# Minibinder substitutions against a rubrerythrin-domain protein

One methionine stood out on the target's helical face, where it met both the first and third helices of the starting binder. The target was a rubrerythrin diiron-binding domain-containing protein from Planctomycetota, and the binder was an 88-residue minibinder. All structures and outcomes here came from computer prediction, with nothing measured at the bench.

Target sequence: MTKRETPETRTLVQILEEAIAKEHDSYEYYSKAARQSGKPTVKRMFLHLAEMEKGHLAELNMQLDYVKAQIIVDSAITGGS

Starting binder: NDLEKAAADGPDDEPELEIIAEGIIRNLRFFFDVVAELAAVDPGNRRLYVRLARRSLATLEEGEPLLSHLPEYHELRRDLKRFIRRYA

Predicted structure:
């Protein structure tokens, strides 16, 4: 009967969407830092970090799509739980 | 690696690098907090979440020369290692 039960831990979808948004912000942060850097070594460092974030985004988006599909299937089977 | 050289070079890039170092730690902390939450609510995919945590730890340690002067580096490194040990 607590508030935890109603606004519970965020759903798996909400958690993944927040993660994707944060990773996208990180990607943009590193990309901008790379463009603003005048030293090639520092610029390469930020481009490397941006690429790593891009990889994380790809994995998280695939997981998000999978989870959304599971929720739709589960809802159809259980009548919208 | 480039982060080691950047730390050694020092003053020319220091203000920009410090802001970026803080941003890197903040972003990795946020990502790990989400991964830890996912492991708690979705234990069936624990292997994925451990893999993501291992990649985050590798990224963090790759940045050690730039990052390790920040206390948050050591805290996050410890938390990542603890998570991996617990769930691997």
């Amino acid at each position: 009967m607590t508030k935890r039960e109603t606004p519970e831990t965020r759903t798996l979808v909400q958690i993944l969407e927040e993660a994707i948004a944060k990773e996208h912000d990180s990607y943009e942060y590193y990309s901008k830092a790379a463009r603003q850097s005048g030293k090639p070594t520092v610029k390469r460092m930020f481009l490397h970090l941006a690429e790593m974030e891009k990889g994380h985004l790809a994995e998280l988006n695939m997981q998000l799509d999978y989870v959304k599909a599971q929720i739709i299937v589960d809802s159809a089977i259980t009548g919208g739980s | 690696n480039d982060l080691e050289k950047a730390a050694a070079d020092g003053p020319d890039d220091e203000p920009e690098l410090e802001i970026i170092a803080e941003g890197i730690i903040r972003n990795l902390r946020f990502f790990f907090d989400v991964v830890a939450e996912l492991a708690a609510v979705d234990p069936g995919n624990r292997r994925l979440y451990v893999r993501l945590a291992r990649r985050s730890l590798a990224t963090l340690e790759e940045g050690e020369p730039l990052l390790s002067h920040l206390p948050e580096y050591h805290e996050l490194r410890r938390d990542l290692k603890r998570f991996i040990r617990r769930y691997a």

That methionine, target Met45, lay against binder Leu3 and Leu66. The binder's second helix ran along a largely nonpolar strip of the target, from Val42, Phe46 and Leu49 to Ala19, Leu16 and Ile15. Each round modified the template, meaning the best design so far, and was judged against it.

Round 1. The substitutions were D2E and E16D. Binder Asp2, in helix 1, formed a salt bridge with target Arg44, while Glu16, in helix 2, had no lasting partner. With the binder so modified, its predicted affinity held steady. Glu2 only grazed target Thr41 and Arg44, and Asp16 stayed free, suggesting that the salt bridge mattered little. The template was unchanged.

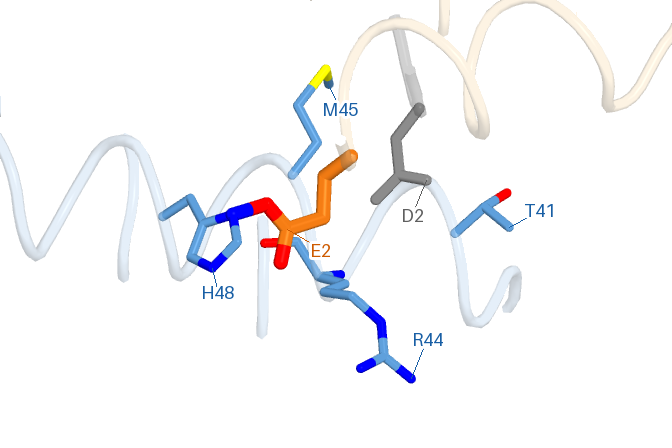
D2E near target Thr41, Arg44, Met45 and His48, with the old side chain gray, the new one orange and target residues blue. Each close-up shows one of several predicted models, with close polar atoms joined by dashes; the text follows the consensus of the predictions, so the two can differ.

Round 2. E16N was paired with V41Y, both in helix 2. Binder Glu16 was unengaged, and Val41 brushed target Thr9, Leu12 and Ile15. Computed against the template, the outcome was negative for binding. The variant could not be placed reliably on the target, so there were no contacts to explain the loss or assign it to either substitution. Both were dropped.

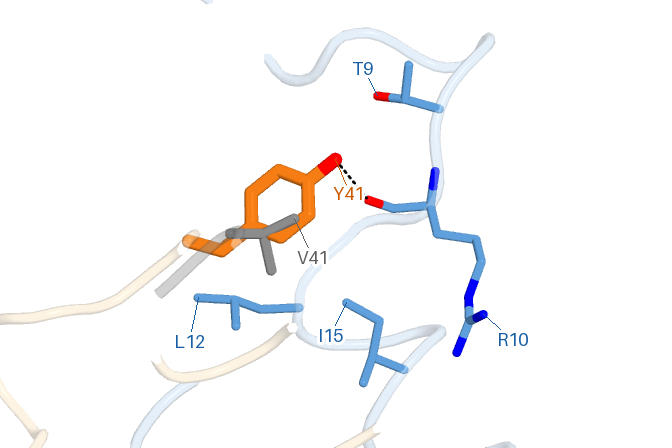
V41Y with target Thr9, Arg10, Leu12 and Ile15.

Round 3. N27S changed the middle of helix 2, where binder Asn27 lightly touched target Ser26, Tyr29 and Tyr30. Basically, it pushed predicted binding sharply upward. Ser27 hydrogen-bonded to target Glu53 and the binder shifted, bringing its Asp13 and Glu16 onto target Val42 and its Ile20 onto Met45. Some contacts went, including the salt bridge from binder Arg51 to target Glu59. The hydroxyl's bond and the new seating probably contributed together. This variant became the template.

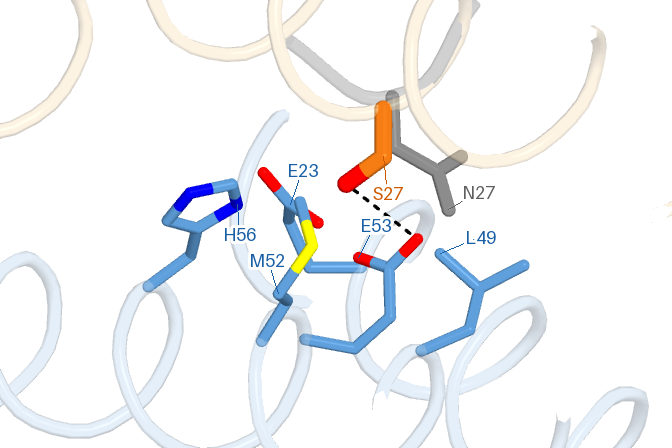
N27S with target Glu23, Leu49, Met52, Glu53 and His56, the old binder overlaid on the new pose.

Round 4. E16L came with Y49L. Binder Glu16 now formed a salt bridge with target Lys39 and rested on Val42, while Tyr49, in helix 3, skimmed target Gln63. The pair greatly weakened predicted binding. Both leucines kept the neighboring contacts, but the salt bridge vanished and binder Asp13 left target Val42. Lost charge pairing or the missing aromatic ring might have been responsible. Neither substitution was kept.

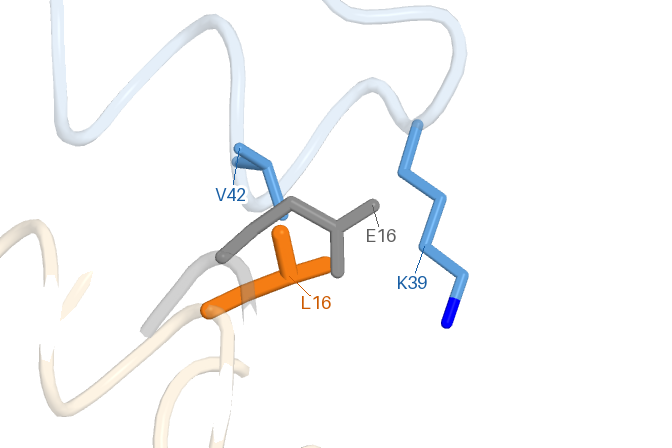
E16L with target Lys39 and Val42.

Round 5. L28M replaced a helix 2 leucine that leaned on target Met52. I judged it a loser for predicted binding, by a wide margin. Met28 still reached Met52, but binder Val41 left target Leu12 and binder Asn45 lost its hydrogen bond to target Gln63. Branched leucine may have braced the helix in a way that flexible methionine could not. Leu28 stayed.

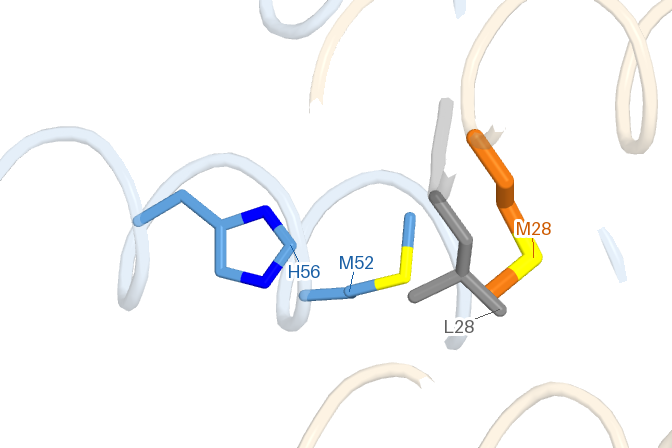
L28M with target Met52 and His56.

Round 6. G23F and L38F put two rings on helix 2. Binder Gly23 had fleeting contact with target Tyr30 and Leu49, and Leu38 sat against target Ile15 and Leu16. Through these changes, modelled affinity fell steeply. Phe23 met target Tyr29, Tyr30 and Leu49, and Phe38 met Leu12, Leu16 and Gln63. However, binder Glu37, Val41 and Asp42 lost contacts, including a salt bridge to target Arg10. Either ring may have pried that end loose, and both were discarded.

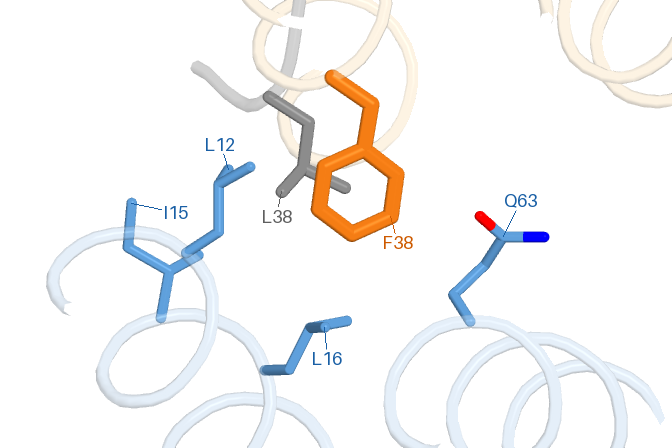
L38F with target Leu12, Ile15, Leu16 and Gln63.

Round 7. S27K replaced the binder serine that hydrogen-bonded to target Glu53. Computed against the template, the outcome was flat for binding. The pose moved, laying Lys27 along target Tyr29 and Tyr30. Binder Ile24 gained target Phe46, while binder Asp13 and Glu16 left Val42. The alternative packing apparently made up for the lost hydrogen bond. The template kept Ser27.

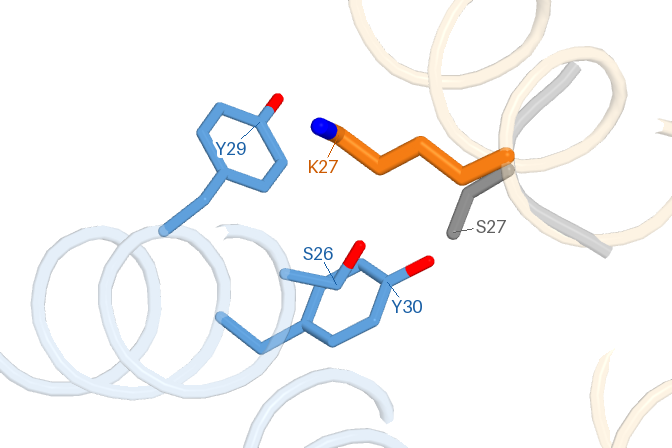
S27K with target Ser26, Tyr29 and Tyr30, the old binder overlaid on the new pose.

Round 8. S27H was combined with D42M. Binder Ser27 bonded to target Glu53, and Asp42, in the loop after helix 2, touched target Leu12. Basically, the pair drove expected binding far downward. His27 still bonded to Glu53, and Met42 reached target Leu12, Tyr66 and Val67, but binder Phe30, Glu37 and Val41 lost contacts. Either larger side chain could have disturbed the seating of helix 2. Neither was carried forward.

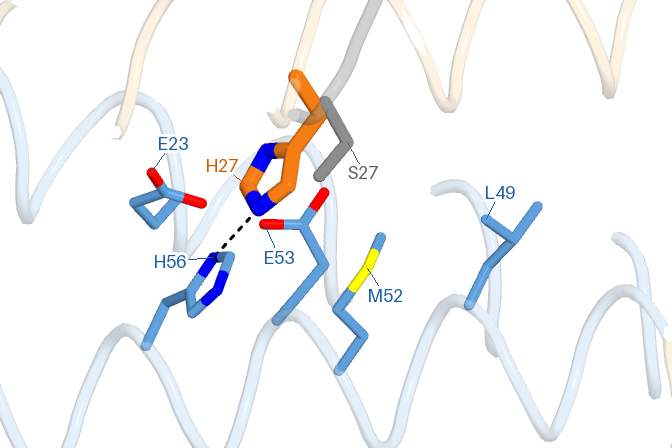
S27H with target Glu23, Leu49, Met52, Glu53 and His56.

Round 9. L3Q put a polar side chain in helix 1, where binder Leu3 lay against target Met45. It had no appreciable effect on predicted binding. Gln3 found no stable partner, but binder Leu17 moved onto Met45, perhaps compensating. The template stood.

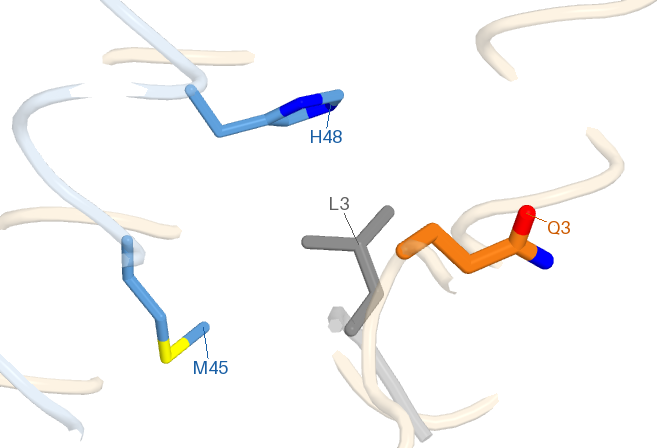
L3Q with target Met45 and His48.

Round 10. L3E exchanged the same binder leucine, a neighbor of target Met45, for an acid. I called it neutral for predicted binding. Glu3 stayed clear of the target, while binder Leu17 met Met45 and binder Ile19 met target Phe46. Other nonpolar residues again seemed able to cover this patch. The substitution was not retained.

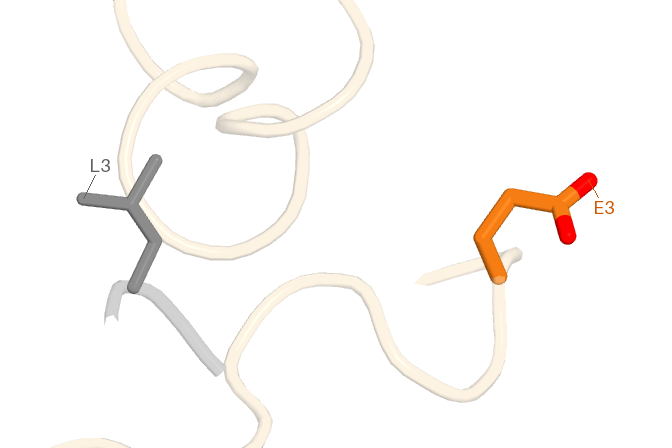
L3E with the old binder overlaid on the new pose and no target residue near enough to draw.

Round 11. S27W put the largest side chain in place of the binder serine bonded to target Glu53. With this modification, predicted affinity fell heavily. Trp27 lay against target Asp25, Ser26 and Tyr29 in a shifted pose, without the Glu53 bond. Binder Asp13 and Glu16 left target Val42, and binder Phe30 left Ala19. Lysine had also moved the pose, without penalty, so the rigid indole probably adapted less well than a flexible chain. Ser27 remained.

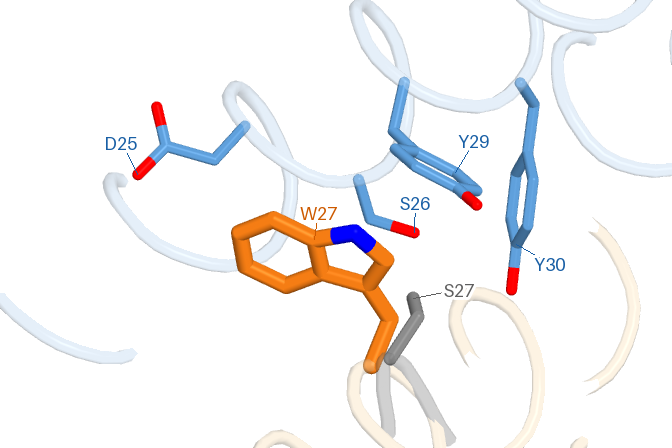
S27W with target Asp25, Ser26, Tyr29 and Tyr30, the old binder overlaid on the new pose.

Round 12. L3T and L38V shortened two binder leucines, the first touching target Met45 and the second Ile15 and Leu16. Against the template, computed binding came out level. Thr3 only brushed target Met45 and His48, while Val38 settled against Leu12 and Leu16. Binder Ser27 gained a hydrogen bond to target His56. A smaller aliphatic residue seemed acceptable at position 38, at least in this pairing. The template was unchanged.

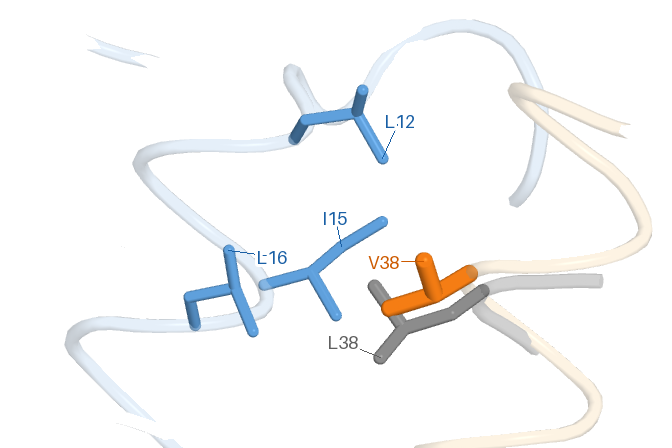
L38V with target Leu12, Ile15 and Leu16.

Round 13. D9M was made with I20Y. Binder Asp9, in helix 1, had no consistent contact, and Ile20, in helix 2, touched target Val42, Met45 and Phe46. Basically, the pair pushed predicted binding upward. Met9 covered target Thr41 and Met45, while Tyr20 lay against Met45, His48 and Leu49 and hydrogen-bonded to His48. Binder Tyr49 also replaced Asn45 as a hydrogen-bond partner of target Gln63. Better burial of Met45 and the histidine bond were plausible causes, although neither substitution was tested alone. Both entered the template.

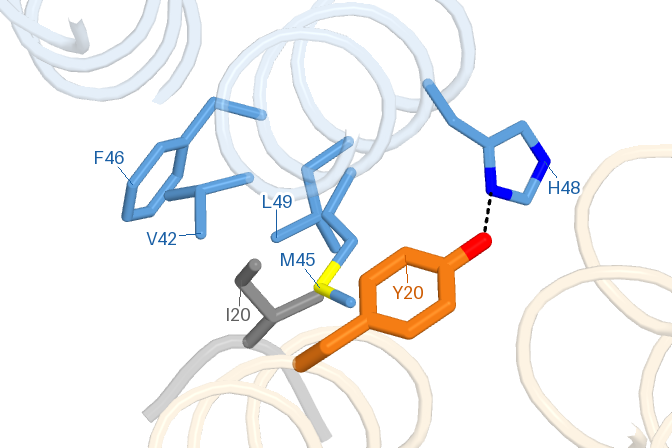
I20Y with target Val42, Met45, Phe46, His48 and Leu49.

Round 14. D2E lengthened binder Asp2, which now rested against target His48. It left modelled binding essentially unchanged. Glu2 kept that contact and the same charge, which probably explained the tie, although binder Val41 slipped off target Ile15. Asp2 was kept.

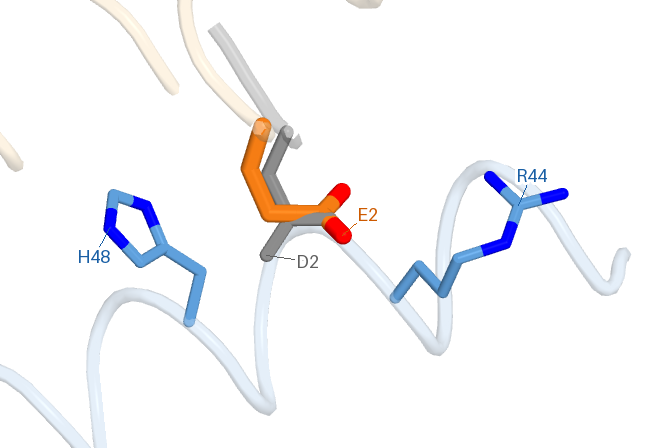
D2E with target Arg44 and His48.

Round 15. E16V removed the charge of binder Glu16, then lying against target Val42 and Met45. I rated it neutral for predicted binding. Val16 held on to Val42 alone, suggesting that this template needed neither the acid nor its longer reach. Glu16 stayed.

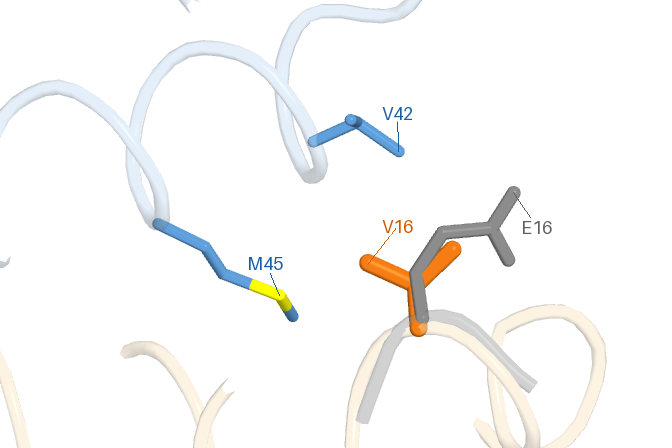
E16V with target Val42 and Met45.

Round 16. L3E was paired with N45G. Binder Leu3 touched target His48, and the loop residue Asn45 grazed target Gln63 and Tyr66. Through these changes, expected affinity held steady. Neither new residue engaged the target, but binder Asp2 hydrogen-bonded to His48 and binder Lys5 was no longer close to the like-charged target Arg44. Small gains may have balanced small losses, and the template stood.

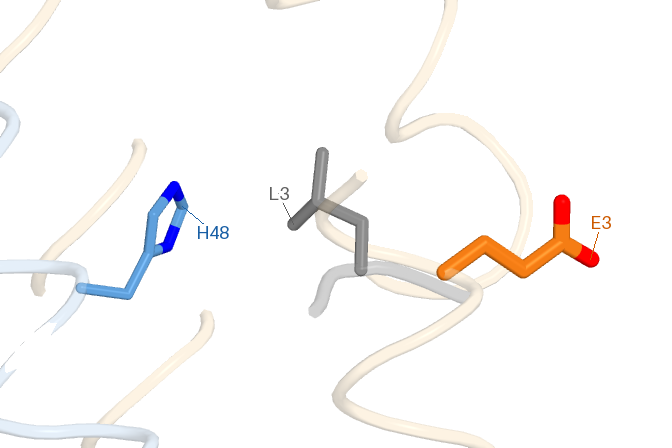
L3E with target His48.

Round 17. E16M and I24Y altered helix 2, where Glu16 touched target Val42 and Met45, and Ile24 touched target Met52. Computed against the template, the outcome was flat. Met16 met target Val42 and Phe46, and Tyr24 reached His48 as well as Met52, while binder Leu3 lost His48. Contacts appeared to have been traded with little net benefit, and neither substitution was adopted.

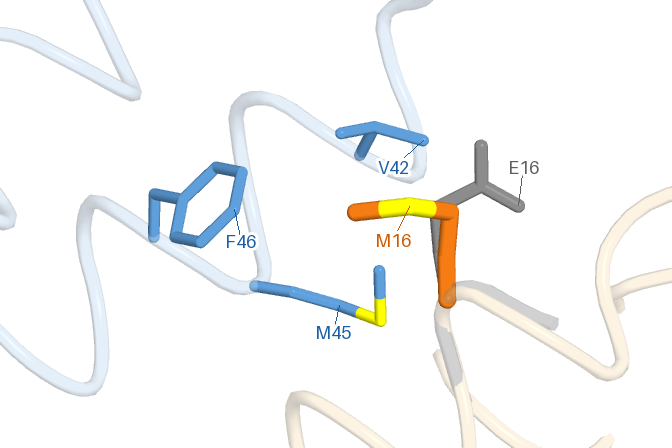
E16M with target Val42, Met45 and Phe46.

Round 18. M9F placed a ring where binder Met9 covered target Thr41 and Met45. Basically, it moved predicted binding neither up nor down. Phe9 kept Met45 but lost Thr41, and binder Lys5 was no longer near target Arg44. Either nonpolar side chain seemed adequate, and Met9 remained.

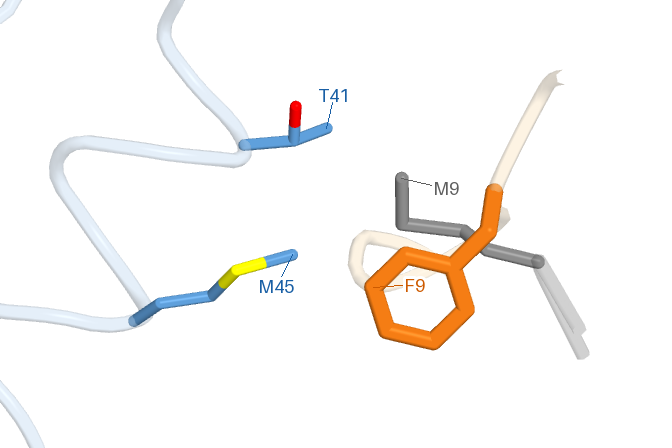
M9F with target Thr41 and Met45.

The best design was the round 13 variant, carrying D9M, I20Y and N27S. It was predicted to bind far better than the start, with a confidently modelled interface.

Final binder: NDLEKAAAMGPDDEPELEIYAEGIIRSLRFFFDVVAELAAVDPGNRRLYVRLARRSLATLEEGEPLLSHLPEYHELRRDLKRFIRRYA

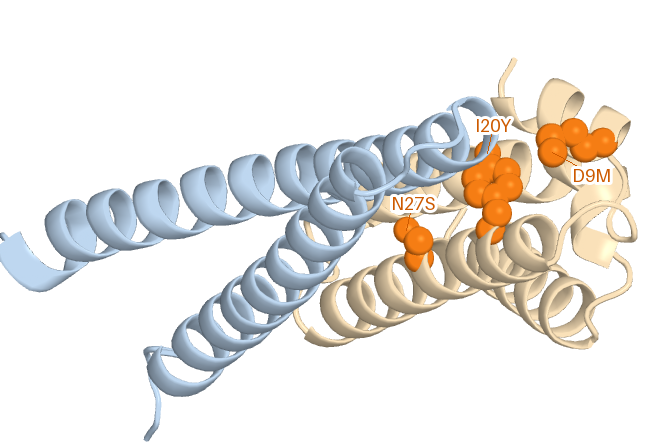
The whole final complex, with the target pale blue, the binder pale orange and side chains that differ from the start as orange spheres.

The predictions favored a binder whose second helix carried most of the interface. At its center, they preferred serine at position 27, bonded to target Glu53, although flexible lysine did about as well in another pose. They also preferred leucine at 28, against target Met52. Around target Met45 and His48, they favored a nonpolar residue at 9, methionine or phenylalanine, together with tyrosine at 20. Farther along, binder Phe30, Phe31 and Val34 supplied nonpolar contacts but were never varied, and position 38 accepted leucine or valine beside target Leu16.

Binder positions 2 and 3 tolerated the changes tried, as did 16 in the last template. The predictions argued against asparagine or tryptophan at 27 and methionine at 28. They also disfavored the pairs G23F with L38F, S27H with D42M, E16N with V41Y, and E16L with Y49L, without singling out either member. Extra local contact from a bulky side chain did not pay when other parts of helix 2 lost their hold on the target.